A binder for this site has to cover a stretch of β-sheet where aromatic and aliphatic side chains lie close to charged ones, burying the greasy surface without stranding the charges away from water or a partner. The target is a DUF1579 domain-containing protein from Actinomycetes, and the starting design is a 93-residue minibinder. None of these binders has been made or assayed, and all structures and binding outcomes are computed.

Target sequence: MNSFDFLVGTWDVANRYLTRRLAGSDEWEEFPGRAVSRPFFDGAGNFDEIVFPTKGWRGATLRAYDPAARLWSLHWVSSRTGRMDPPVVGRFQDGVGEFTGTDVWEGRPVRVRFIWSGITADSAHWQQAFALEGGEWETNWHMHLTRAT

Starting binder: SEEESPEERRARRRAQIEEVVEVMYDHIMASGYDPDDGPLMFKIMFQMIMSLGKILIRSSKEAMSEEEMQQYEEDAQEIVAAAEAKAEAEAAQ

A model of the two together, with the target as the first chain:
């Protein structure tokens, strides 16, 4: 299935967040999140907002299907920066969504990867990784989603 | 069925903007709208609508025209500004 229909609704999120990226660190921070996702365009689009109440900030994602490319574009913005990140682009295959793009982290070009996996009616997993040019992927954020009652 | 006229295309795209703005507006207001954050939130909304527009216009069977891009931007600005004004009016009550 190549859609975000599974994500529609309200989710409790367990975050694991690498405190120092691209530094060989193994220091992770854990904090809760609450996300609400709604579809538009009959499921060819999706918008969510996630709040991190213990951290005092939030983010939003716009997701849109491009029928010409047959790919999804995912657009993230954080309240901390107010900057919409360059999109990650990809699709679902065999129940796993992989989306890649590019960005700049602390002045350095990086590749960005999102992976959506472990998708059931009531659970999902998302992760983000960065890679320097020529470097290996370093996962720096996990979200473990459980559908809220 | 007949091909969509330029006027019908603009109206359809405007309705698409309105649908997405409604979804985003509802999230903003449900999350506890803070007027000090309003300008940033609606700036982000506008940026997201403009990113969406590239996909909507590119998927058309015709080459994307400068006029169509300008019309989309004008309609997005109008609709987002109306949403911001509504949020500010509610916060002032």
């Amino acid at each position: 299935m190549n859609s975000f229909d599974f994500l529609v609704g309200t989710w409790d999120v367990a975050n694991r967040y690498l405190t120092r990226r691209l530094a060989g660190s193994d220091e992770w921070e854990e904090f809760p999140g609450r996300a609400v996702s709604r579809p538009f365009f009959d499921g060819a689009g999706n918008f969510d907002e996630i709040v991190f109440p213990t951290k005092g900030w939030r983010g939003a994602t716009l997701r849109a299907y491009d029928p010409a490319a047959r790919l999804w574009s995912l657009h993230w913005v954080s309240s901390r920066t107010g900057r919409m990140d360059p999109p990650v682009v990809g699709r679902f295959q065999d129940g796993v969504g992989e989306f890649t793009g590019t960005d700049v982290w602390e002045g350095r070009p990086v590749r960005v990867r999102f992976i959506w996996s472990g998708i059931t009616a009531d659970s999902a997993h998302w992760q983000q990784a960065f890679a320097l040019e020529g470097g290996e992927w370093e996962t720096n954020w996990h979200m473990h989603l459980t559908r809220a009652t | 069925s007949e091909e969509e006229s330029p006027e019908e295309r603009r109206a359809r795209r405007r309705a698409q903007i309105e649908e997405v703005v409604e979804v985003m507006y509802d999230h903003i207001m449900a999350s506890g709208y803070d007027p000090d954050d309003g300008p940033l939130m609606f700036k982000i909304m506008f940026q997201m609508i403009m990113s969406l527009g590239k996909i909507l216009i590119r998927s058309s069977k015709e080459a994307m025209s400068e006029e169509e891009m300008q019309q989309y931007e004008e309609d997005a600005q109008e609709i987002v500004a109306a949403a911001e004004a509504k949020a500010e009016a509610e916060a002032a009550q």

Two binder helices form the starting interface. On helix 1, Q16, E19 and V20 gather around the target's F40 and F41, while V23, M24 and H27 cover its F47. On helix 2, M48 rests on the sheet near target L62 and V77. Each variant is built on the current lead and compared with it.

The first variant changes E to H at position 19, L to A at position 40 and R to V at position 58, which in the model appears strongly detrimental to binding. H19 still touches target F41, but loses the glutamate's hydrogen bond to that residue's backbone and its packing against target F40. A40 no longer reaches target G82, and V58 cannot keep the arginine's salt bridge to target D66. Any of these losses could contribute, and the starting design remains the current lead.

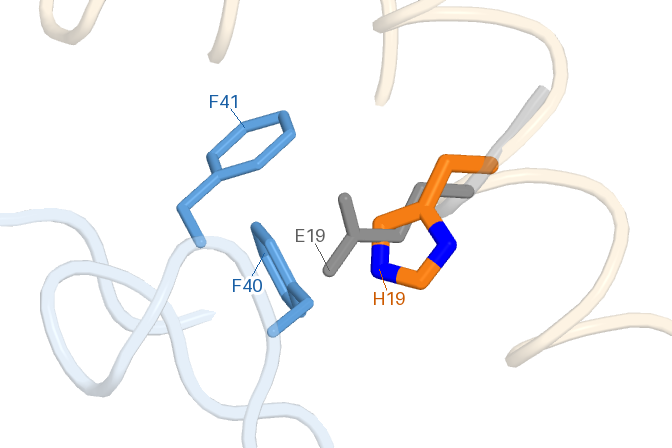
E to H at position 19 beside target F40 and F41, with the old side chain in gray, the new one in orange and the target's residues in blue. The close-ups each come from a single predicted structure, whose polar contacts are dashed; a bond that most other predictions lack is treated as absent in the text.

The variant with H to L at position 27, S to H at position 31 and S to W at position 59 shows essentially unchanged predicted binding. L27 stays against target V36, R38 and F47 but gives up a hydrogen bond to the V36 backbone. H31 bonds to the backbone of target E49, the serine's former partner, and W59 spreads from target P67 onto residues including F41 and Y65. Gains and losses may cancel, and the set is not kept.

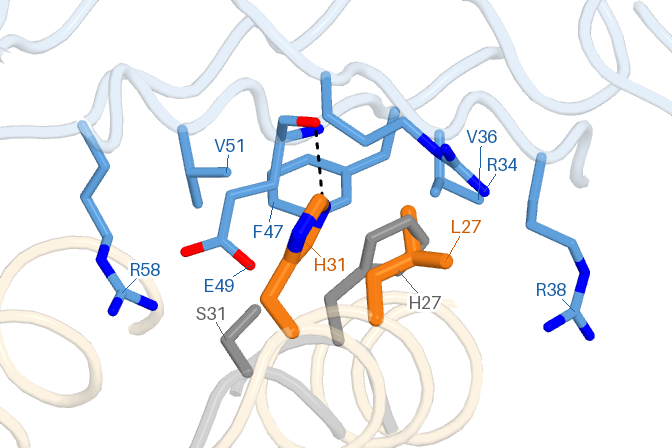
H to L at position 27 and S to H at position 31, with target V36, R38, F47, E49 and V51.

Changing E to W at position 19, M to I at position 48 and R to N at position 58 greatly weakens predicted binding. The variant cannot be placed reliably on the target, so its contacts are unknown. Branched isoleucine may fit the sheet less well than flexible methionine, but the side chains that bonded to target F41 and D66 are also gone. All three substitutions are dropped.

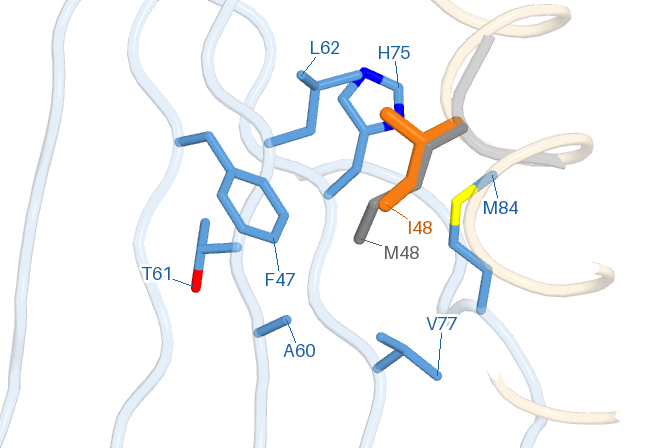
M to I at position 48, laid onto the earlier design's pose among target F47, L62, V77 and M84.

M to F at position 48 in the binder is expected to raise affinity for the target. The phenylalanine, on helix 2, keeps the methionine's contacts with target F47, A60, T61, L62, V77 and M84, and also reaches H75. A flat, rigid ring probably fills this largely nonpolar patch more completely. On helix 1, H27 moves its hydrogen bond from target V36 to E49, and D26 loses its salt bridge to target R38. This variant becomes the current lead.

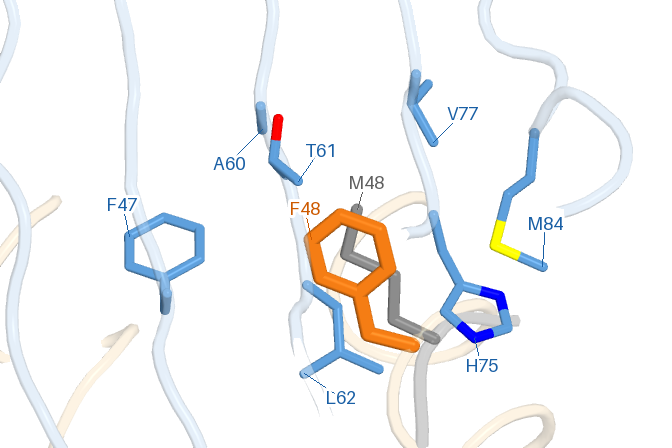
M to F at position 48, with target F47, L62, H75, V77 and M84.

The predicted effect of H to Y at position 27 and F to W at position 48 on binding, judged against the current lead, is a large reduction. Y27 loses the histidine's packing against target V36 and R38 and its hydrogen bond to E49. W48 stays on the nonpolar patch but, despite its size, loses target H75. Either ring may be too bulky to seat well, and neither is kept.

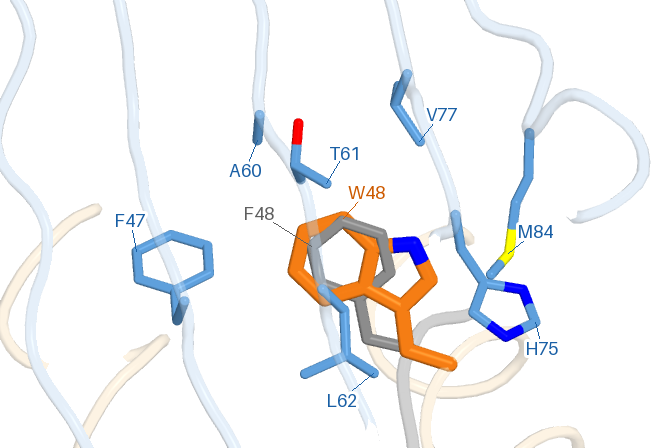
F to W at position 48, with target F47, L62, H75, V77 and M84.

E to F at position 19 with S to W at position 59 appears highly detrimental to modelled binding. No dependable arrangement of the complex emerges. Phenylalanine cannot make the glutamate's hydrogen bond to the backbone of target F41, whereas S59 only grazes target A68 and has little to lose. Since W59 was tolerated in an earlier combination, suspicion falls on position 19, though it is not isolated here. The current lead stands.

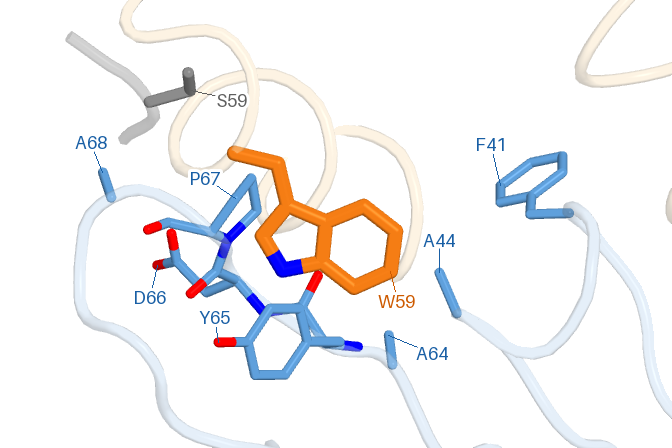
S to W at position 59, laid onto the earlier design's pose near target F41, Y65, D66 and P67.

The variant with A to E at position 30 and S to A at position 51 shows better predicted binding. Where A30 hardly reaches target R38, the longer, negatively charged E30 forms a salt bridge with it. On helix 2, A51 keeps the serine's contact with target M84 and adds H75, plausibly because a methyl group is easier to bury than a hydroxyl. The credit cannot be divided, and both substitutions pass into the current lead.

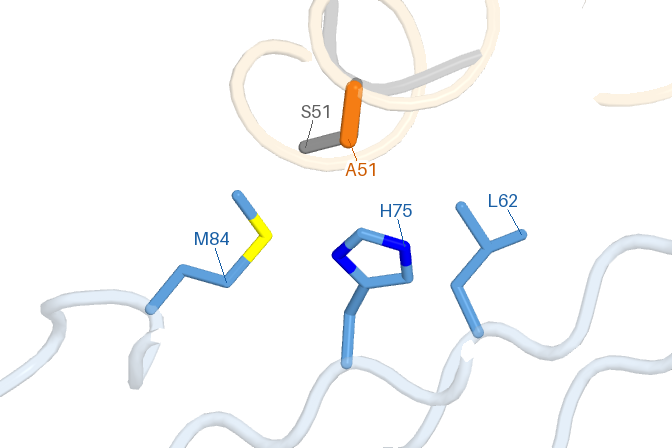
S to A at position 51, with target L62, H75 and M84.

H to V at position 27 has no appreciable effect on computed binding. Valine keeps the packing against target V36, R38, F47 and E49 and adds D48, but cannot hydrogen bond to E49. The salt bridge from binder D37 to target R58 disappears, while that from binder D26 to target R38 returns. The exchange seems about even, and the current lead keeps H27.

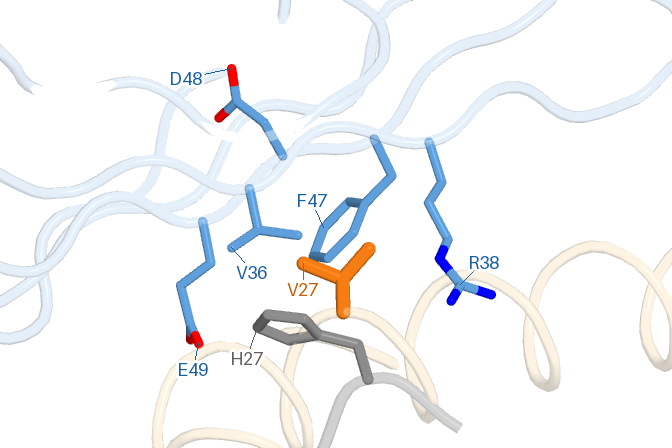
H to V at position 27, with target V36, R38, F47, D48 and E49.

D to E at position 37 in the binder is expected to leave affinity for the target intact. Both acids form a salt bridge from helix 2 to target R58, whose flexible side chain can presumably accommodate either length. D37 stays.

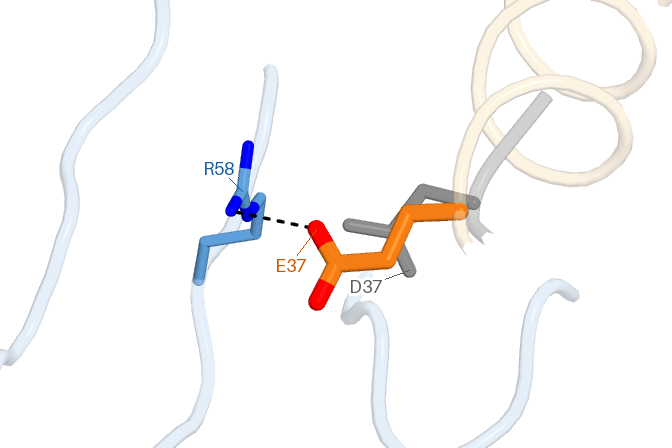
D to E at position 37, with target R58.

Against the current lead, the predicted effect of I to N at position 55 and S to W at position 59 is neutral. N55 exchanges packing against target D66 for a hydrogen bond to target H75. W59 lies against D66, whereas the serine touches target P67. The contacts seem to be redistributed for no net benefit, and neither substitution is retained.

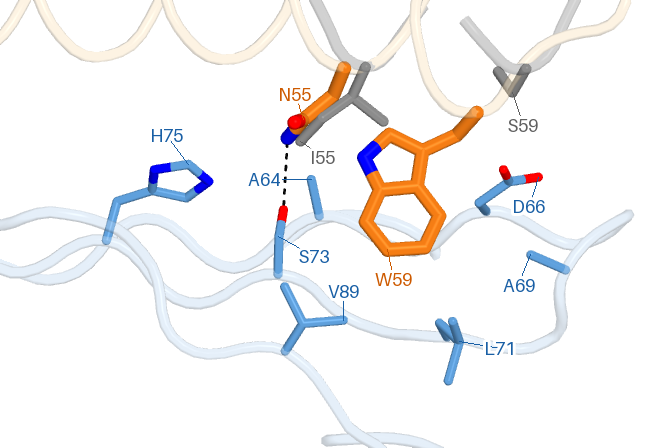
I to N at position 55 and S to W at position 59, with target A64, D66, S73 and H75.

M to D at position 24 with E to G at position 30 appears detrimental to binding in the model. G30 loses the salt bridge to target R38, and D24 forms one in its place while still touching target F47. This puts a charge against an aromatic ring that methionine had covered, which is probably costly, and glycine may also loosen helix 1. The current lead is unchanged.

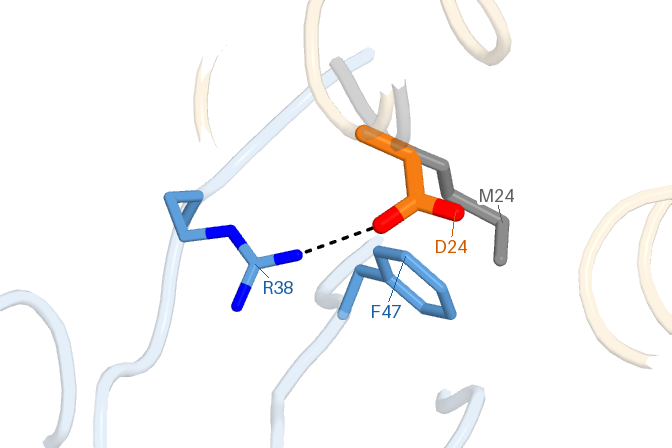
M to D at position 24, with target R38 and F47.

The variant with H to V at position 27, L to Q at position 40 and S to V at position 59 shows stronger predicted binding. V27 again trades the hydrogen bond to target E49 for packing that extends to target D48. Q40 keeps the leucine's contact with target S79 and adds a hydrogen bond to its backbone, a natural role for an amide beside a loop. V59 covers target D66 as well as P67. Since V27 alone was neutral, the gain likely involves Q40, V59 or the combination. This becomes the current lead.

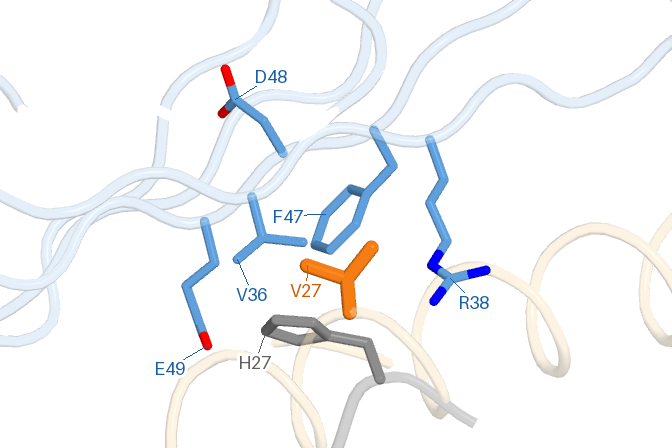
H to V at position 27, shown among target V36, R38, F47, D48 and E49.

Changing F to D at position 48 and V to L at position 59 sharply weakens predicted binding. The aspartate touches only target L62 and M84, abandoning F47, A60, T61, H75 and V77, while L59 keeps target D66 but loses P67. A short, charged side chain on the nonpolar patch is the likelier cause, since it leaves space unfilled and is costly to remove from water. Both substitutions are discarded.

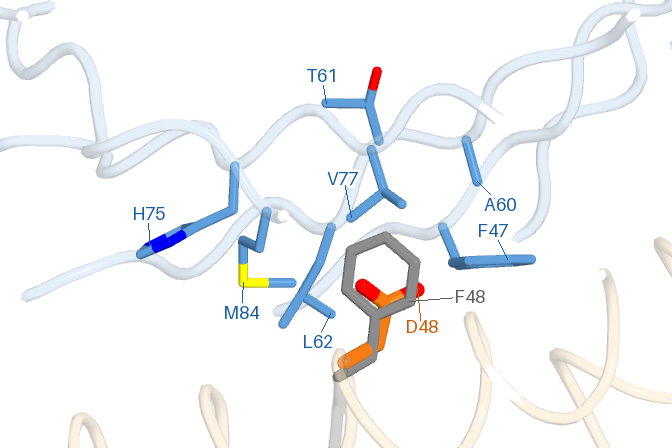
F to D at position 48, with target F47, L62, H75, V77 and M84.

V to H at position 27 with V to S at position 59 is expected to lower affinity for the target. H27 regains its hydrogen bond to target E49 but loses target V36 and D48, and S59 merely brushes the loop around target P67. Q40 is still present, so it does not seem to account for the earlier gain by itself. One or both valines probably contribute, and both stay in the current lead.

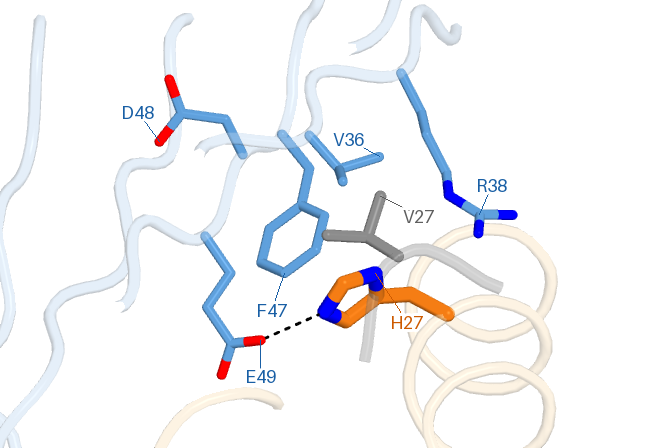
V to H at position 27, with target V36, R38, F47, D48 and E49.

The computed effect of Y to H at position 33 and I to L at position 49 on binding is a large reduction from the current lead. Neither Y33, in a binder loop, nor I49, on helix 2, holds a lasting contact with the target. Afterwards H33 only skims target R58, and L49 still has no stable partner. The contacts do not explain the loss, which might arise within the binder's own fold. The variant is set aside.

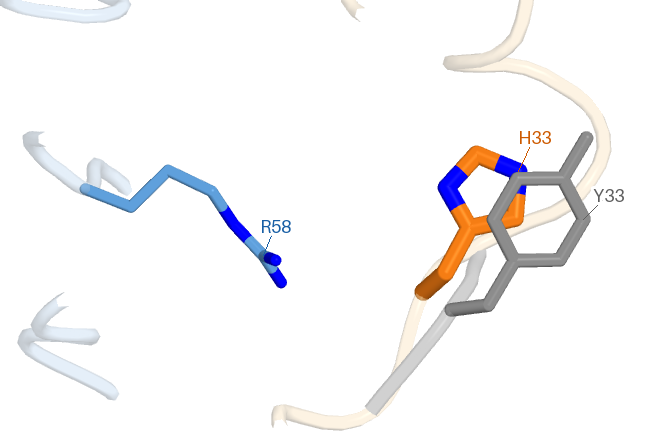
Y to H at position 33, with target R58.

Q to S at position 47 with R to Q at position 58 appears inconsequential for predicted binding. S47 loses the glutamine's hydrogen bond to the backbone of target G82 and scarcely meets M84, suggesting that this bond is worth little. Binder position 58 is marginal either way, grazing target S73 as arginine and D66 as glutamine. Neither substitution is carried forward.

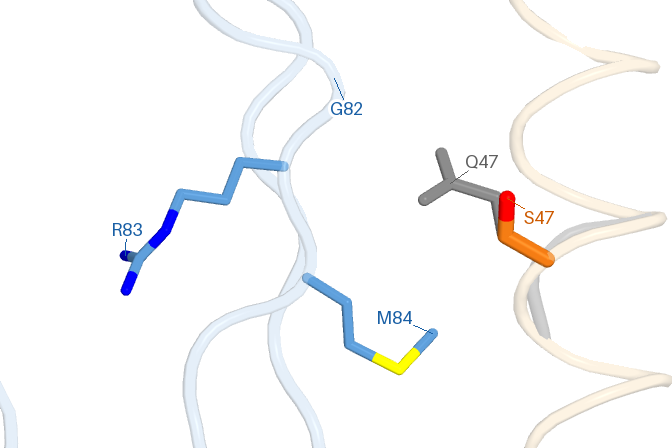
Q to S at position 47, with target G82, R83 and M84.

The best design overall carries V27, E30, Q40, F48, A51 and V59. It is predicted to bind far better than the starting design, and its interface is modelled with confidence.

Final binder: SEEESPEERRARRRAQIEEVVEVMYDVIMESGYDPDDGPQMFKIMFQFIMALGKILIRVSKEAMSEEEMQQYEEDAQEIVAAAEAKAEAEAAQ

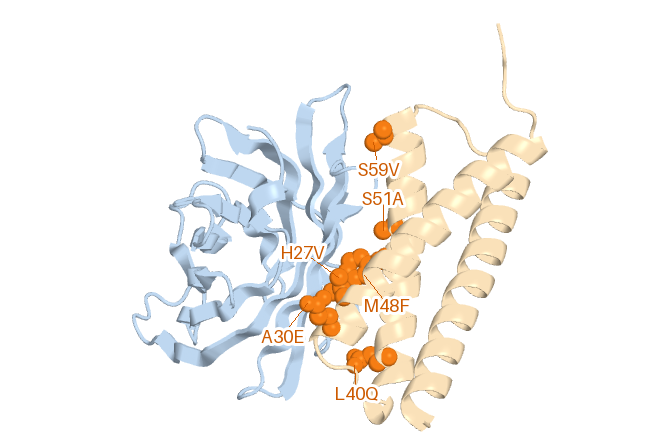
The whole final complex, with the target in pale blue, the binder in pale orange and the side chains that differ from the start as orange spheres.

The predictions favor a binder that sets phenylalanine at position 48 against the patch formed by target F47, L62, H75, V77 and M84. This is the only gain traced to a single substitution. Around it they favor, as parts of combined changes, an acid at position 30 for target R38, a small nonpolar residue at 51 near target M84, an amide at 40 for the backbone of target S79, and compact valines at 27 and 59. They also favor keeping binder E19 bonded to the backbone of target F41, with nonpolar V20 and M24 over the target's phenylalanines. Binder positions 37, 47 and 55 tolerate the alternatives tried.

The predictions argue against aromatic replacements for E19, against aspartate, isoleucine or tryptophan at 48, against tyrosine at 27, and against moving the acid from position 30 to 24, although each comes from a variant with more than one substitution. They also favor leaving binder Y33 and I49 as they are, even though neither has a steady hold on the target.